# Reshaping a nanobody against a mycobacterial carrier domain

The target, a carrier domain-containing protein from Mycobacteriaceae: MNPIVLKFVRRRVPDAEVADFDKAIWDLDLDSLDIAEMVEVLEQEFSVNADLEKVDDCTSPAQIKDYFRALIGTE

The starting nanobody (VHH): QVQLQESGGGLVQPGGSLRLSCAASGTTISSLFMGWYRQAPGKERELVASINSYGFIGYAESVEGRFTISRDNVKNTLYLQMNSLKPEDTAMYYCRDLRSKSWGQGTQVTVSS

Co-folded model of the target and the binder:
């Protein structure tokens, strides 16, 4: 899932790397549209349904990844 | 059950303005994650504006500075104010409740010289 998340982060921060996923969403200039589109792609790729209320409580791309990892059941 | 009804589309000249409305029933919209999508002929639907459960707003780069999303909690209605319209904005516009994944029926916007 790192390639998908990195694609959306790089729309705002062209030089972003996976190490930047610990930064706050607002520090990466991601907005609610960026998050909504990222979630939609992740849901389609992994055939899951995300709870956007829980996604809205995530403060970093790393936390969104951790939510989807648990949702997919790879833990 | 959430029902969404779009209105306000039409034919407009380049540089013109339209306001789209999305009336909701079966729920209150005040804390929903909602958005406006559009689909041009032969293209995929694209999200152009969103407002999340905390009220944080986002826009696609192609519409930022021209489109404004808002909610009127008294009327239970989501709006999209579209200014400085261009021919490439021509599409069927849909509102969506992104949490329940409910869609409206769509309203056509045509920008033609």
């Amino acid at each position: 899932m790192n390639p998908i998340v990195l694609k959306f982060v790089r729309r705002r921060v062209p030089d972003a790397e996976v190490a930047d996923f610990d930064k706050a969403i607002w520090d990466l200039d991601l907005d609610s549209l960026d998050i909504a589109e990222m979630v939609e792609v992740l849901e389609q790729e992994f055939s899951v349904n995300a709870d956007l209320e829980k996604v809205d409580d995530c403060t970093s791309p790393a936390q969104i990844k951790d939510y989807f990892r648990a949702l997919i059941g790879t833990e | 059950q959430v029902q969404l009804q779009e209105s306000g589309g039409g034919l407009v000249q380049p540089g013109g303005s339209l306001r789209l409305s999305c009336a909701a029933s079966g729920t209150t919209i005040s804390s929903l994650f909602m958005g406006w999508y559009r689909q041009a002929p032969g293209k995929e639907r694209e999200l152009v504006a969103s407002i999340n459960s905390y009220g944080f707003i986002g826009y696609a780069e192609s519409v930022e500075g021209r489109f404004t999303i808002s909610r009127d909690n008294v009327k239970n209605t989501l709006y999209l104010q579209m200014n400085s319209l261009k021919p490439e904005d021509t599409a069927m516009y849909y509102c969506r409740d992104l949490r329940s994944k409910s869609w409206g029926q769509g309203t056509q916007v045509t920008v033609s010289s």

Residues are numbered sequentially along each chain, without an antibody scheme. All structures and binding effects here were computed, and none was measured.

The site was largely helical and acidic, with the target's D31, E37, E43, E53, D56 and D57 surrounding its uncharged S32, L33, A36 and L52. The starting nanobody laid CDR2 along the target's D31 to L33, set F33 of CDR1 against the target's A36 and L52, and met nearby glutamates with basic CDR3 side chains. Each mutant was built on and compared with the current lead, initially this design.

## 1. F33D+I51H

Swapping in F33D+I51H was predicted to leave a far weaker binder, with no reliable pose. The binder's F33 had rested against the target's S32, A36, L52 and D56, while its I51 only grazed the surface. Aspartate would put a charge beside D56 and remove a nonpolar ring, a plausible cause, though I51H may have contributed.

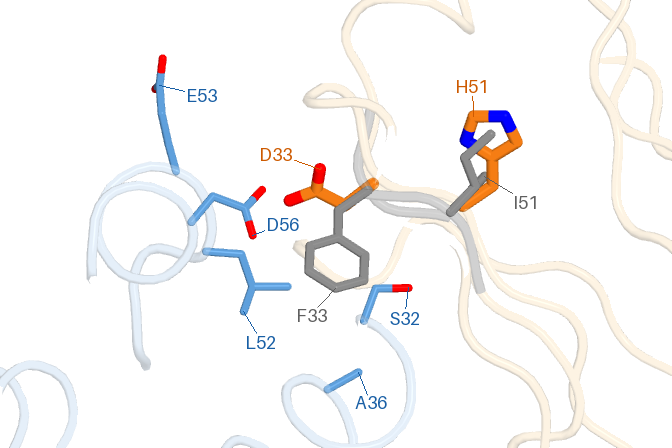
F33D+I51H laid onto the earlier pose near the target's S32, A36, L52 and D56, with old side chains gray, new ones orange and target residues blue. Only one of the repeated predictions is pictured each time, with dashes for its possible hydrogen bonds; some don't hold up in repeat predictions, and the text doesn't count them.

## 2. Y59F

Y59F kept predicted affinity about the same, and the lead stood. Either residue hydrogen-bonded to the target's D31 through its backbone, so the tyrosine hydroxyl in this CDR2 position seemed dispensable.

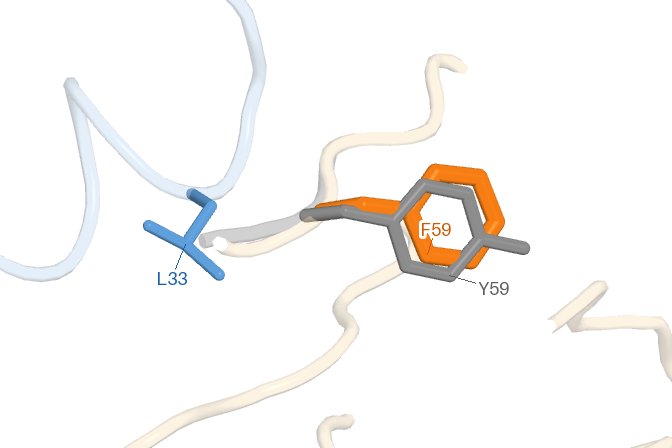
Y59F beside the target's L33.

## 3. F33I+Y54V+F56Y+L98P

For the F33I+Y54V+F56Y+L98P mutant, the modelled interface bound far worse and could not be placed with confidence. Isoleucine removed the ring at binder position 33, and valine could not reproduce Y54's hydrogen bond to the target's D57. Proline might also have bent CDR3, so no single swap could be blamed.

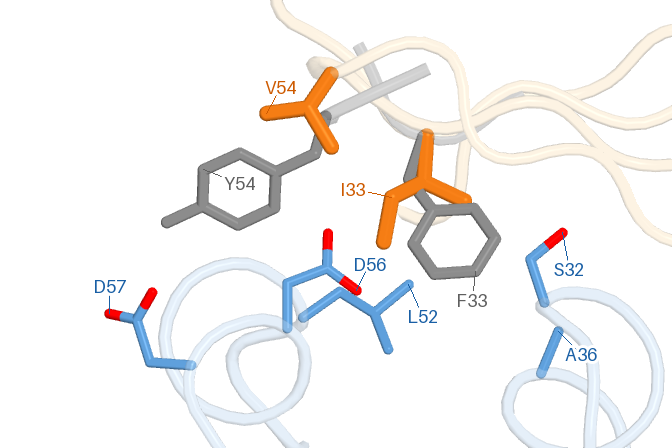
F33I and Y54V laid onto the earlier pose near the target's A36, L52, D56 and D57.

## 4. N52P+R99L

There was reason to expect far weaker binding from N52P+R99L, which gave no trustworthy pose. The binder's N52 had sat against the target's S32 and D56, and proline there may have distorted CDR2. Leucine also gave up the salt bridge from R99 to the target's E53.

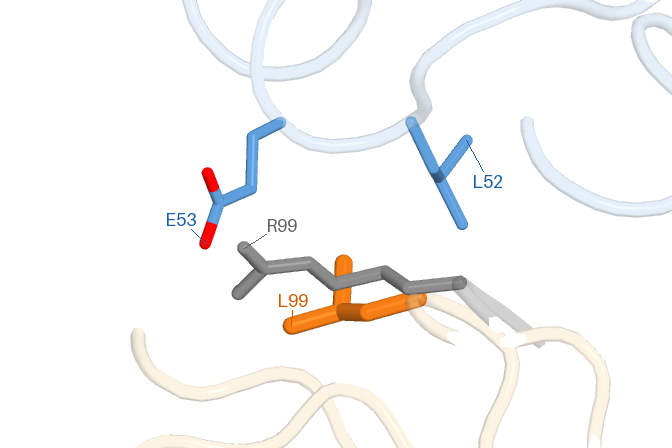
R99L beside the target's L52 and E53.

## 5. F33W

Swapping in F33W left a binder predicted to be about as good, and it was not carried forward. Tryptophan kept phenylalanine's partners and also reached the target's I35 and V55, but the binder's S50 traded its hydrogen bond to the backbone of the target's L33 for simple packing. Gain and loss may have cancelled.

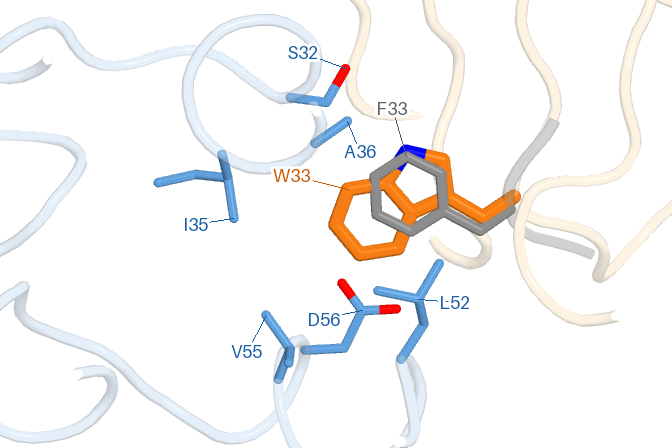
F33W among the target's S32, I35, A36, L52, V55 and D56.

## 6. I51Q+I57N+G58M+Y59R

I51Q+I57N+G58M+Y59R lowered computed affinity sharply, leaving the pose uncertain. The binder's G58 and Y59 had used their backbones to bond to the target's S32 and D31. Such a close approach may leave no room for methionine at 58, though that swap was not isolated.

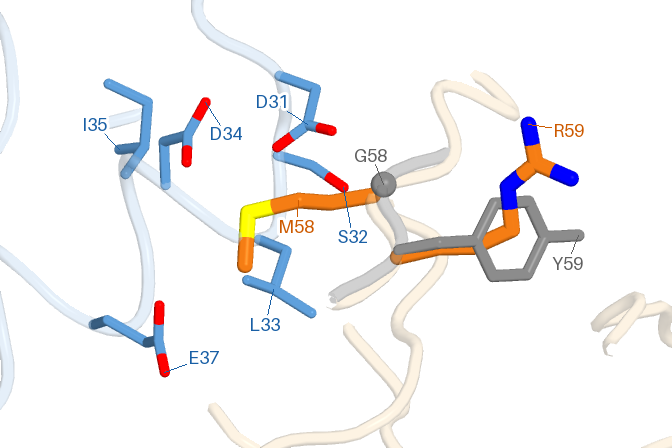
G58M and Y59R laid onto the earlier pose near the target's D31, S32, L33 and E37.

## 7. F33L+G58D

The F33L+G58D interface was predicted to bind far worse, with no dependable pose. Leucine offered less surface than the binder's F33, and aspartate at 58 would bring bulk and negative charge near the target's D31. Either could account for the loss.

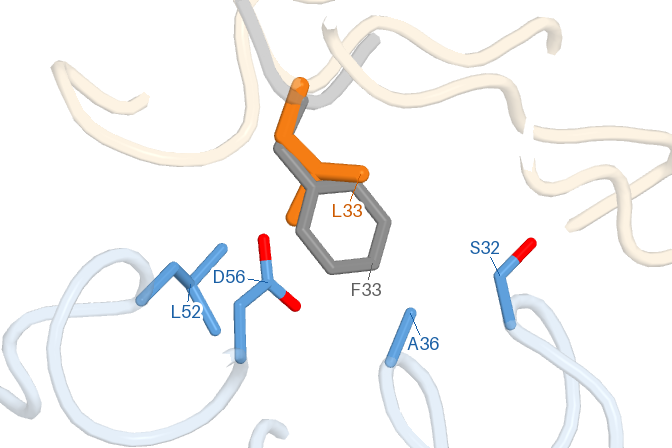
F33L laid onto the earlier pose near the target's S32, A36, L52 and D56.

## 8. N52K+G58S+L98I+R99E

N52K+G58S+L98I+R99E was expected to weaken binding greatly, and no convincing pose emerged. Glutamate at binder position 99 would probably repel the target's E53, formerly its salt-bridge partner. The larger side chains at 52 and 58 may also have crowded the target's S32.

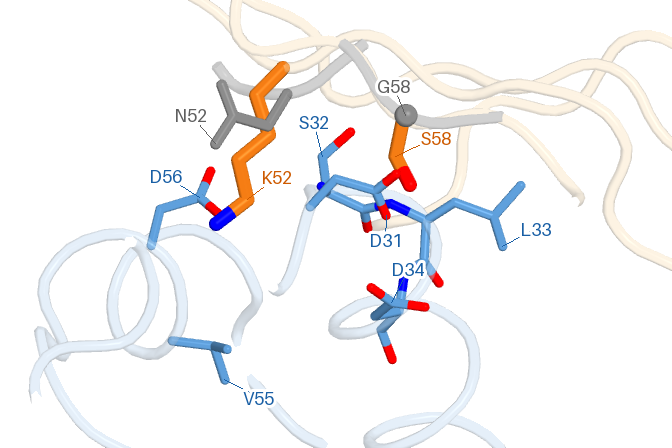
N52K and G58S laid onto the earlier pose near the target's D31, S32 and D56.

## 9. F56M+I57N

Swapping in F56M+I57N gave a stronger predicted binder, which became the current lead. Methionine kept the backbone hydrogen bond to the target's S32 and added packing against D31 and S32, perhaps because a flexible chain settled where a ring could not. The binder's N57 only brushed the target, as isoleucine had, and its Y54 lost a hydrogen bond to the target's D57. The contacts pointed to methionine, but the swaps were not separated.

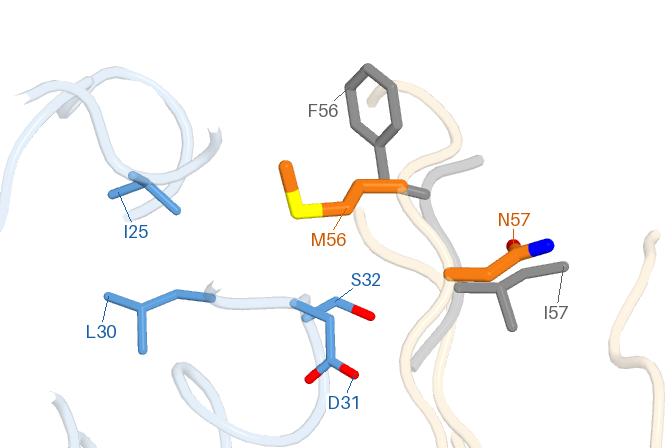
F56M and I57N near the target's I25, L30, D31 and S32.

## 10. Y54K+N57L+R99F+K101R

Y54K+N57L+R99F+K101R raised predicted affinity, and all four swaps entered the lead. In CDR2, K54 formed a salt bridge with the target's D57, and L57 made a backbone-to-backbone hydrogen bond with the target's S32. In CDR3, F99 gave up salt bridges to the target's D51 and E53 to lie against L52, E53 and D56, and the binder's L98 also settled on L52. The binder's R101 kept the bridge to the target's E43 and shifted its hydrogen bond from N49 to the backbone of A50. Any of these could have helped.

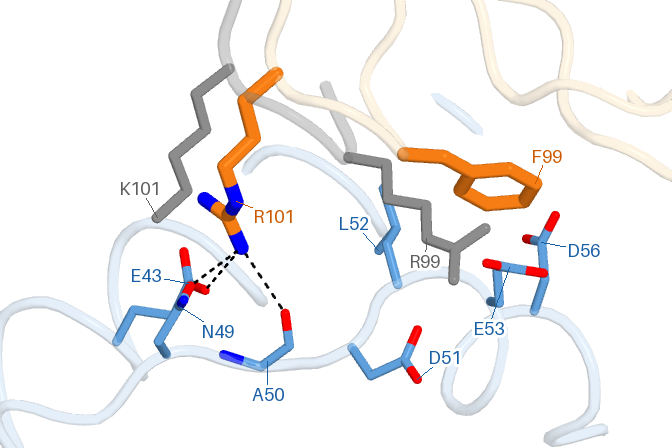
R99F and K101R near the target's E43, A50, L52, E53 and D56.

## 11. F99R

With F99R, the modelled interface bound worse, so phenylalanine stayed. Arginine restored the salt bridge to the target's E53 but lost contact with D56, while the binder's L98 and R101 lost their holds on the target's L52 and A50. This lone reversal suggested that a ring seating CDR3 was worth more than an ion pair, even on an acidic surface.

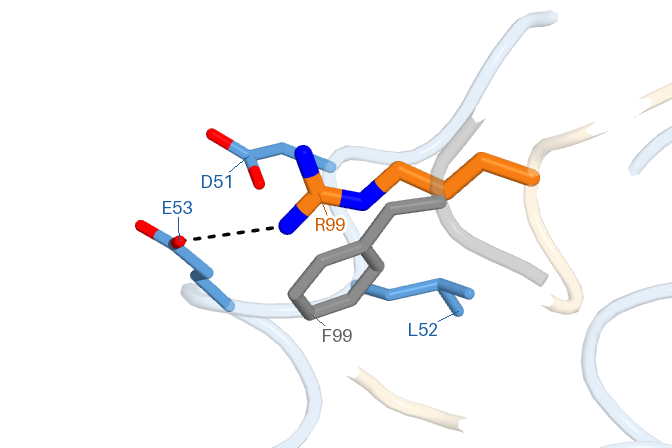
F99R near the target's D51, L52 and E53, with the old binder laid onto the new pose.

## 12. S50Q+F99L

There was reason to expect far weaker binding from S50Q+F99L, whose pose was unreliable. The binder's small S50 had hydrogen-bonded to the target's S32 and the backbone of L33, and glutamine was probably too long for that arrangement. Leucine removed the CDR3 ring as well.

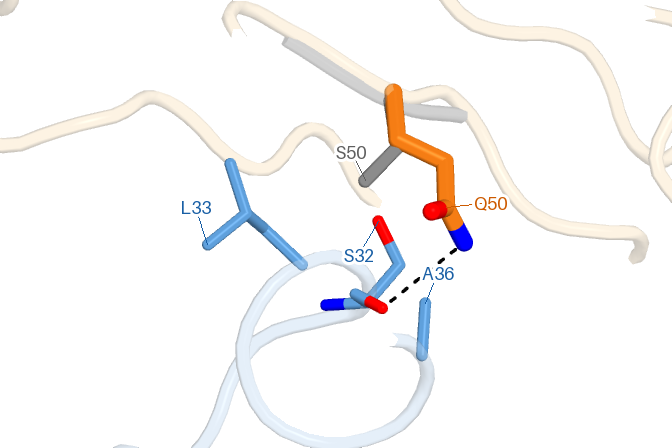
S50Q beside the target's S32, L33 and A36.

## 13. F33A

Swapping in F33A left a far weaker predicted binder with no credible pose. As a lone swap, it tied the loss to this position. A methyl group presumably could not fill the space between the target's S32, A36, L52 and D56.

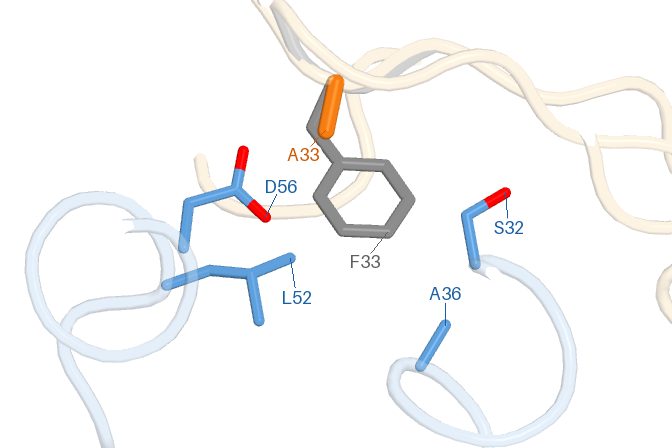
F33A laid onto the earlier pose near the target's S32, A36, L52 and D56.

## 14. L32S

L32S raised computed affinity and was carried into the lead. Neither side chain at this CDR1 position touched the target steadily, although the binder's L57 gained another hydrogen bond to the target's S32. The effect was probably indirect, and the contacts did not reveal how it arose.

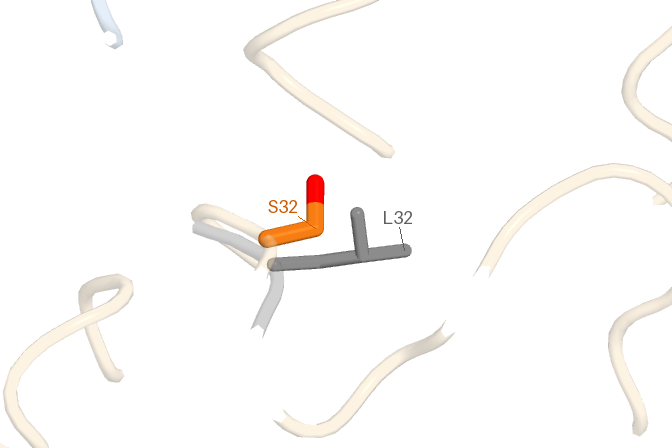
L32S, with no target residue close enough to be drawn.

## 15. F33L+G58N+Y59L+F99N

The F33L+G58N+Y59L+F99N interface was predicted to bind far worse, and its placement was doubtful. The binder lost both rings that lay on the target's L52 and D56, along with the glycine beside the target's S32. The damage could not be apportioned.

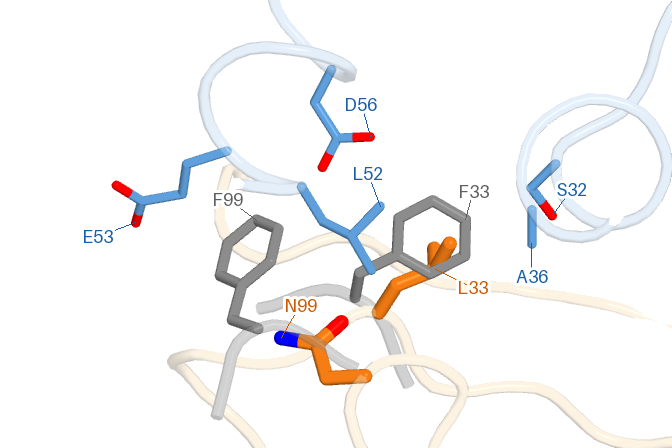
F33L and F99N near the target's A36, L52, E53 and D56.

## 16. F33L+K54S+Y59H+F99Y

F33L+K54S+Y59H+F99Y was expected to make binding much weaker. The binder's L33 only skimmed the patch phenylalanine had filled, S54 lost the bridge to the target's D57, and H59 lost the bond to the target's D31. The binder's Y99 added a hydrogen bond to the target's D56, apparently too little to offset a general loosening of CDR2.

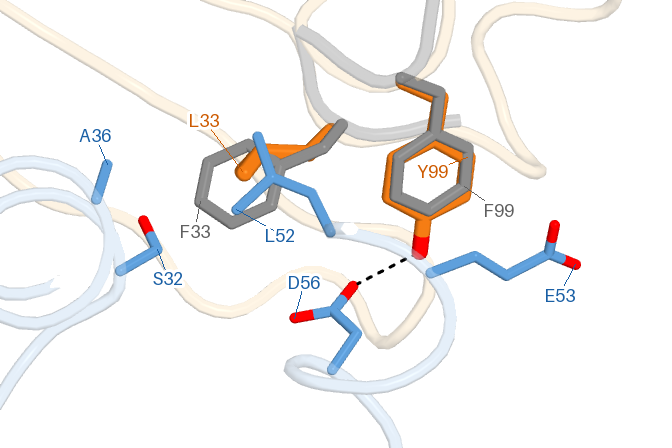
F99Y and F33L near the target's S32, A36, L52, E53 and D56.

## 17. S31T+L57T+F99Y+S100T

Swapping in S31T+L57T+F99Y+S100T gave a weaker predicted binder. Binder positions 31 and 100 made no steady contact, and Y99 again kept its packing and bonded to the target's D56. However, the binder's T57 lost its hydrogen bonds to the target's S32, and M56 slipped from a contact the lead made with the target's I25. That loosening seemed the likeliest cause.

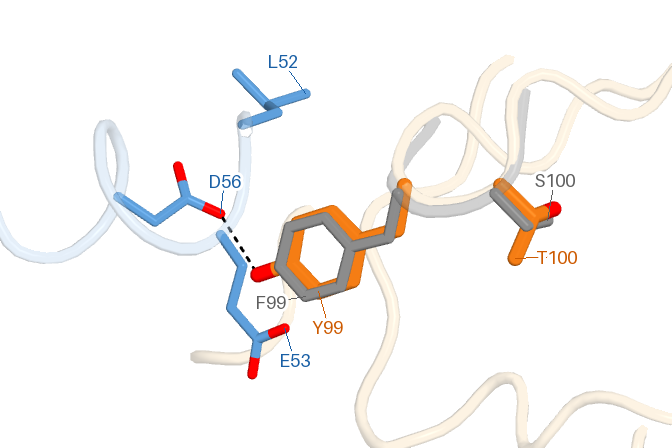
F99Y and S100T near the target's L52, E53 and D56.

## 18. N52A+K54Y+L57N+F99K

N52A+K54Y+L57N+F99K lowered predicted affinity steeply. The CDR2 swaps cost hydrogen bonds to the target's D56 and S32 and the bridge to D57, while the binder's K99 packed only on the target's E53. New bonds from the binder's Y37 and R96 to the target's E40 evidently did not compensate.

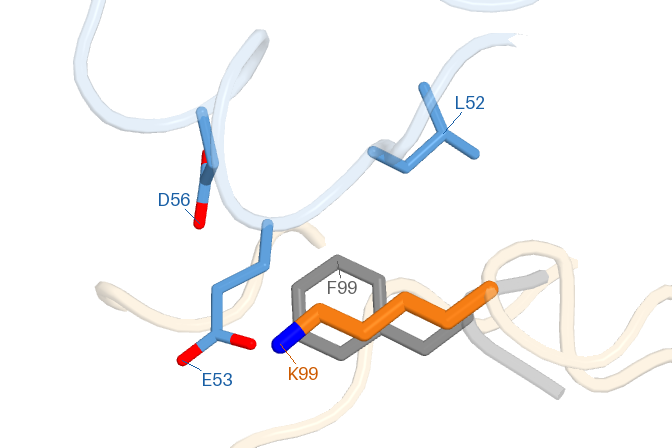
F99K near the target's L52, E53 and D56.

## 19. F33T+L57Y+Y59W+F99L

For F33T+L57Y+Y59W+F99L, the modelled interface bound far worse. The binder's Y57 and W59 still made backbone bonds to the target's S32 and D31. Its T33, however, replaced broad packing with a hydrogen bond to the target's D56, and its L99 no longer reached that residue. Losing both rings was the probable cause.

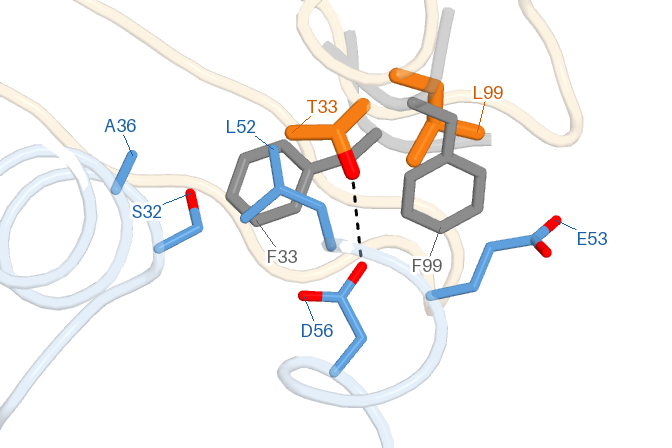
F33T and F99L near the target's S32, A36, L52, E53 and D56.

## The final design

Mutant 14 was the best overall, carrying L32S+Y54K+F56M+I57L+R99F+K101R relative to the start. It was predicted to bind far better than the starting nanobody, with a confidently modelled interface.

Its sequence: QVQLQESGGGLVQPGGSLRLSCAASGTTISSSFMGWYRQAPGKERELVASINSKGMLGYAESVEGRFTISRDNVKNTLYLQMNSLKPEDTAMYYCRDLFSRSWGQGTQVTVSS

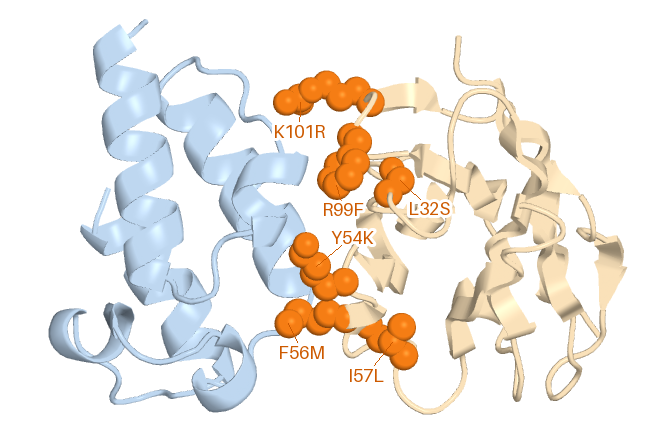
The final complex, with the target pale blue, the binder pale orange and side chains that differ from the start as orange spheres.

## What this target wants

The predictions favored aromatic rings over the target's L52 and D56. Binder position 33 needed phenylalanine or tryptophan, and phenylalanine beat arginine at 99.

They also favored a close fit of CDR2 against the target's D31, S32 and D56, with small polar S50, N52 and S53, flexible M56, and backbone bonds from L57, G58 and Y59. Phenylalanine served about as well at 59, and serine was preferred to leucine at binder position 32. Positive charge appeared useful at the edges, where the binder's K54 and R101 met the target's D57 and E43, though neither was tested alone.

The models argued against shrinking the ring at binder position 33 or trading the one at 99 for a charge. Replacing S50, N52 or G58 also looked risky, although those swaps only ever came with others.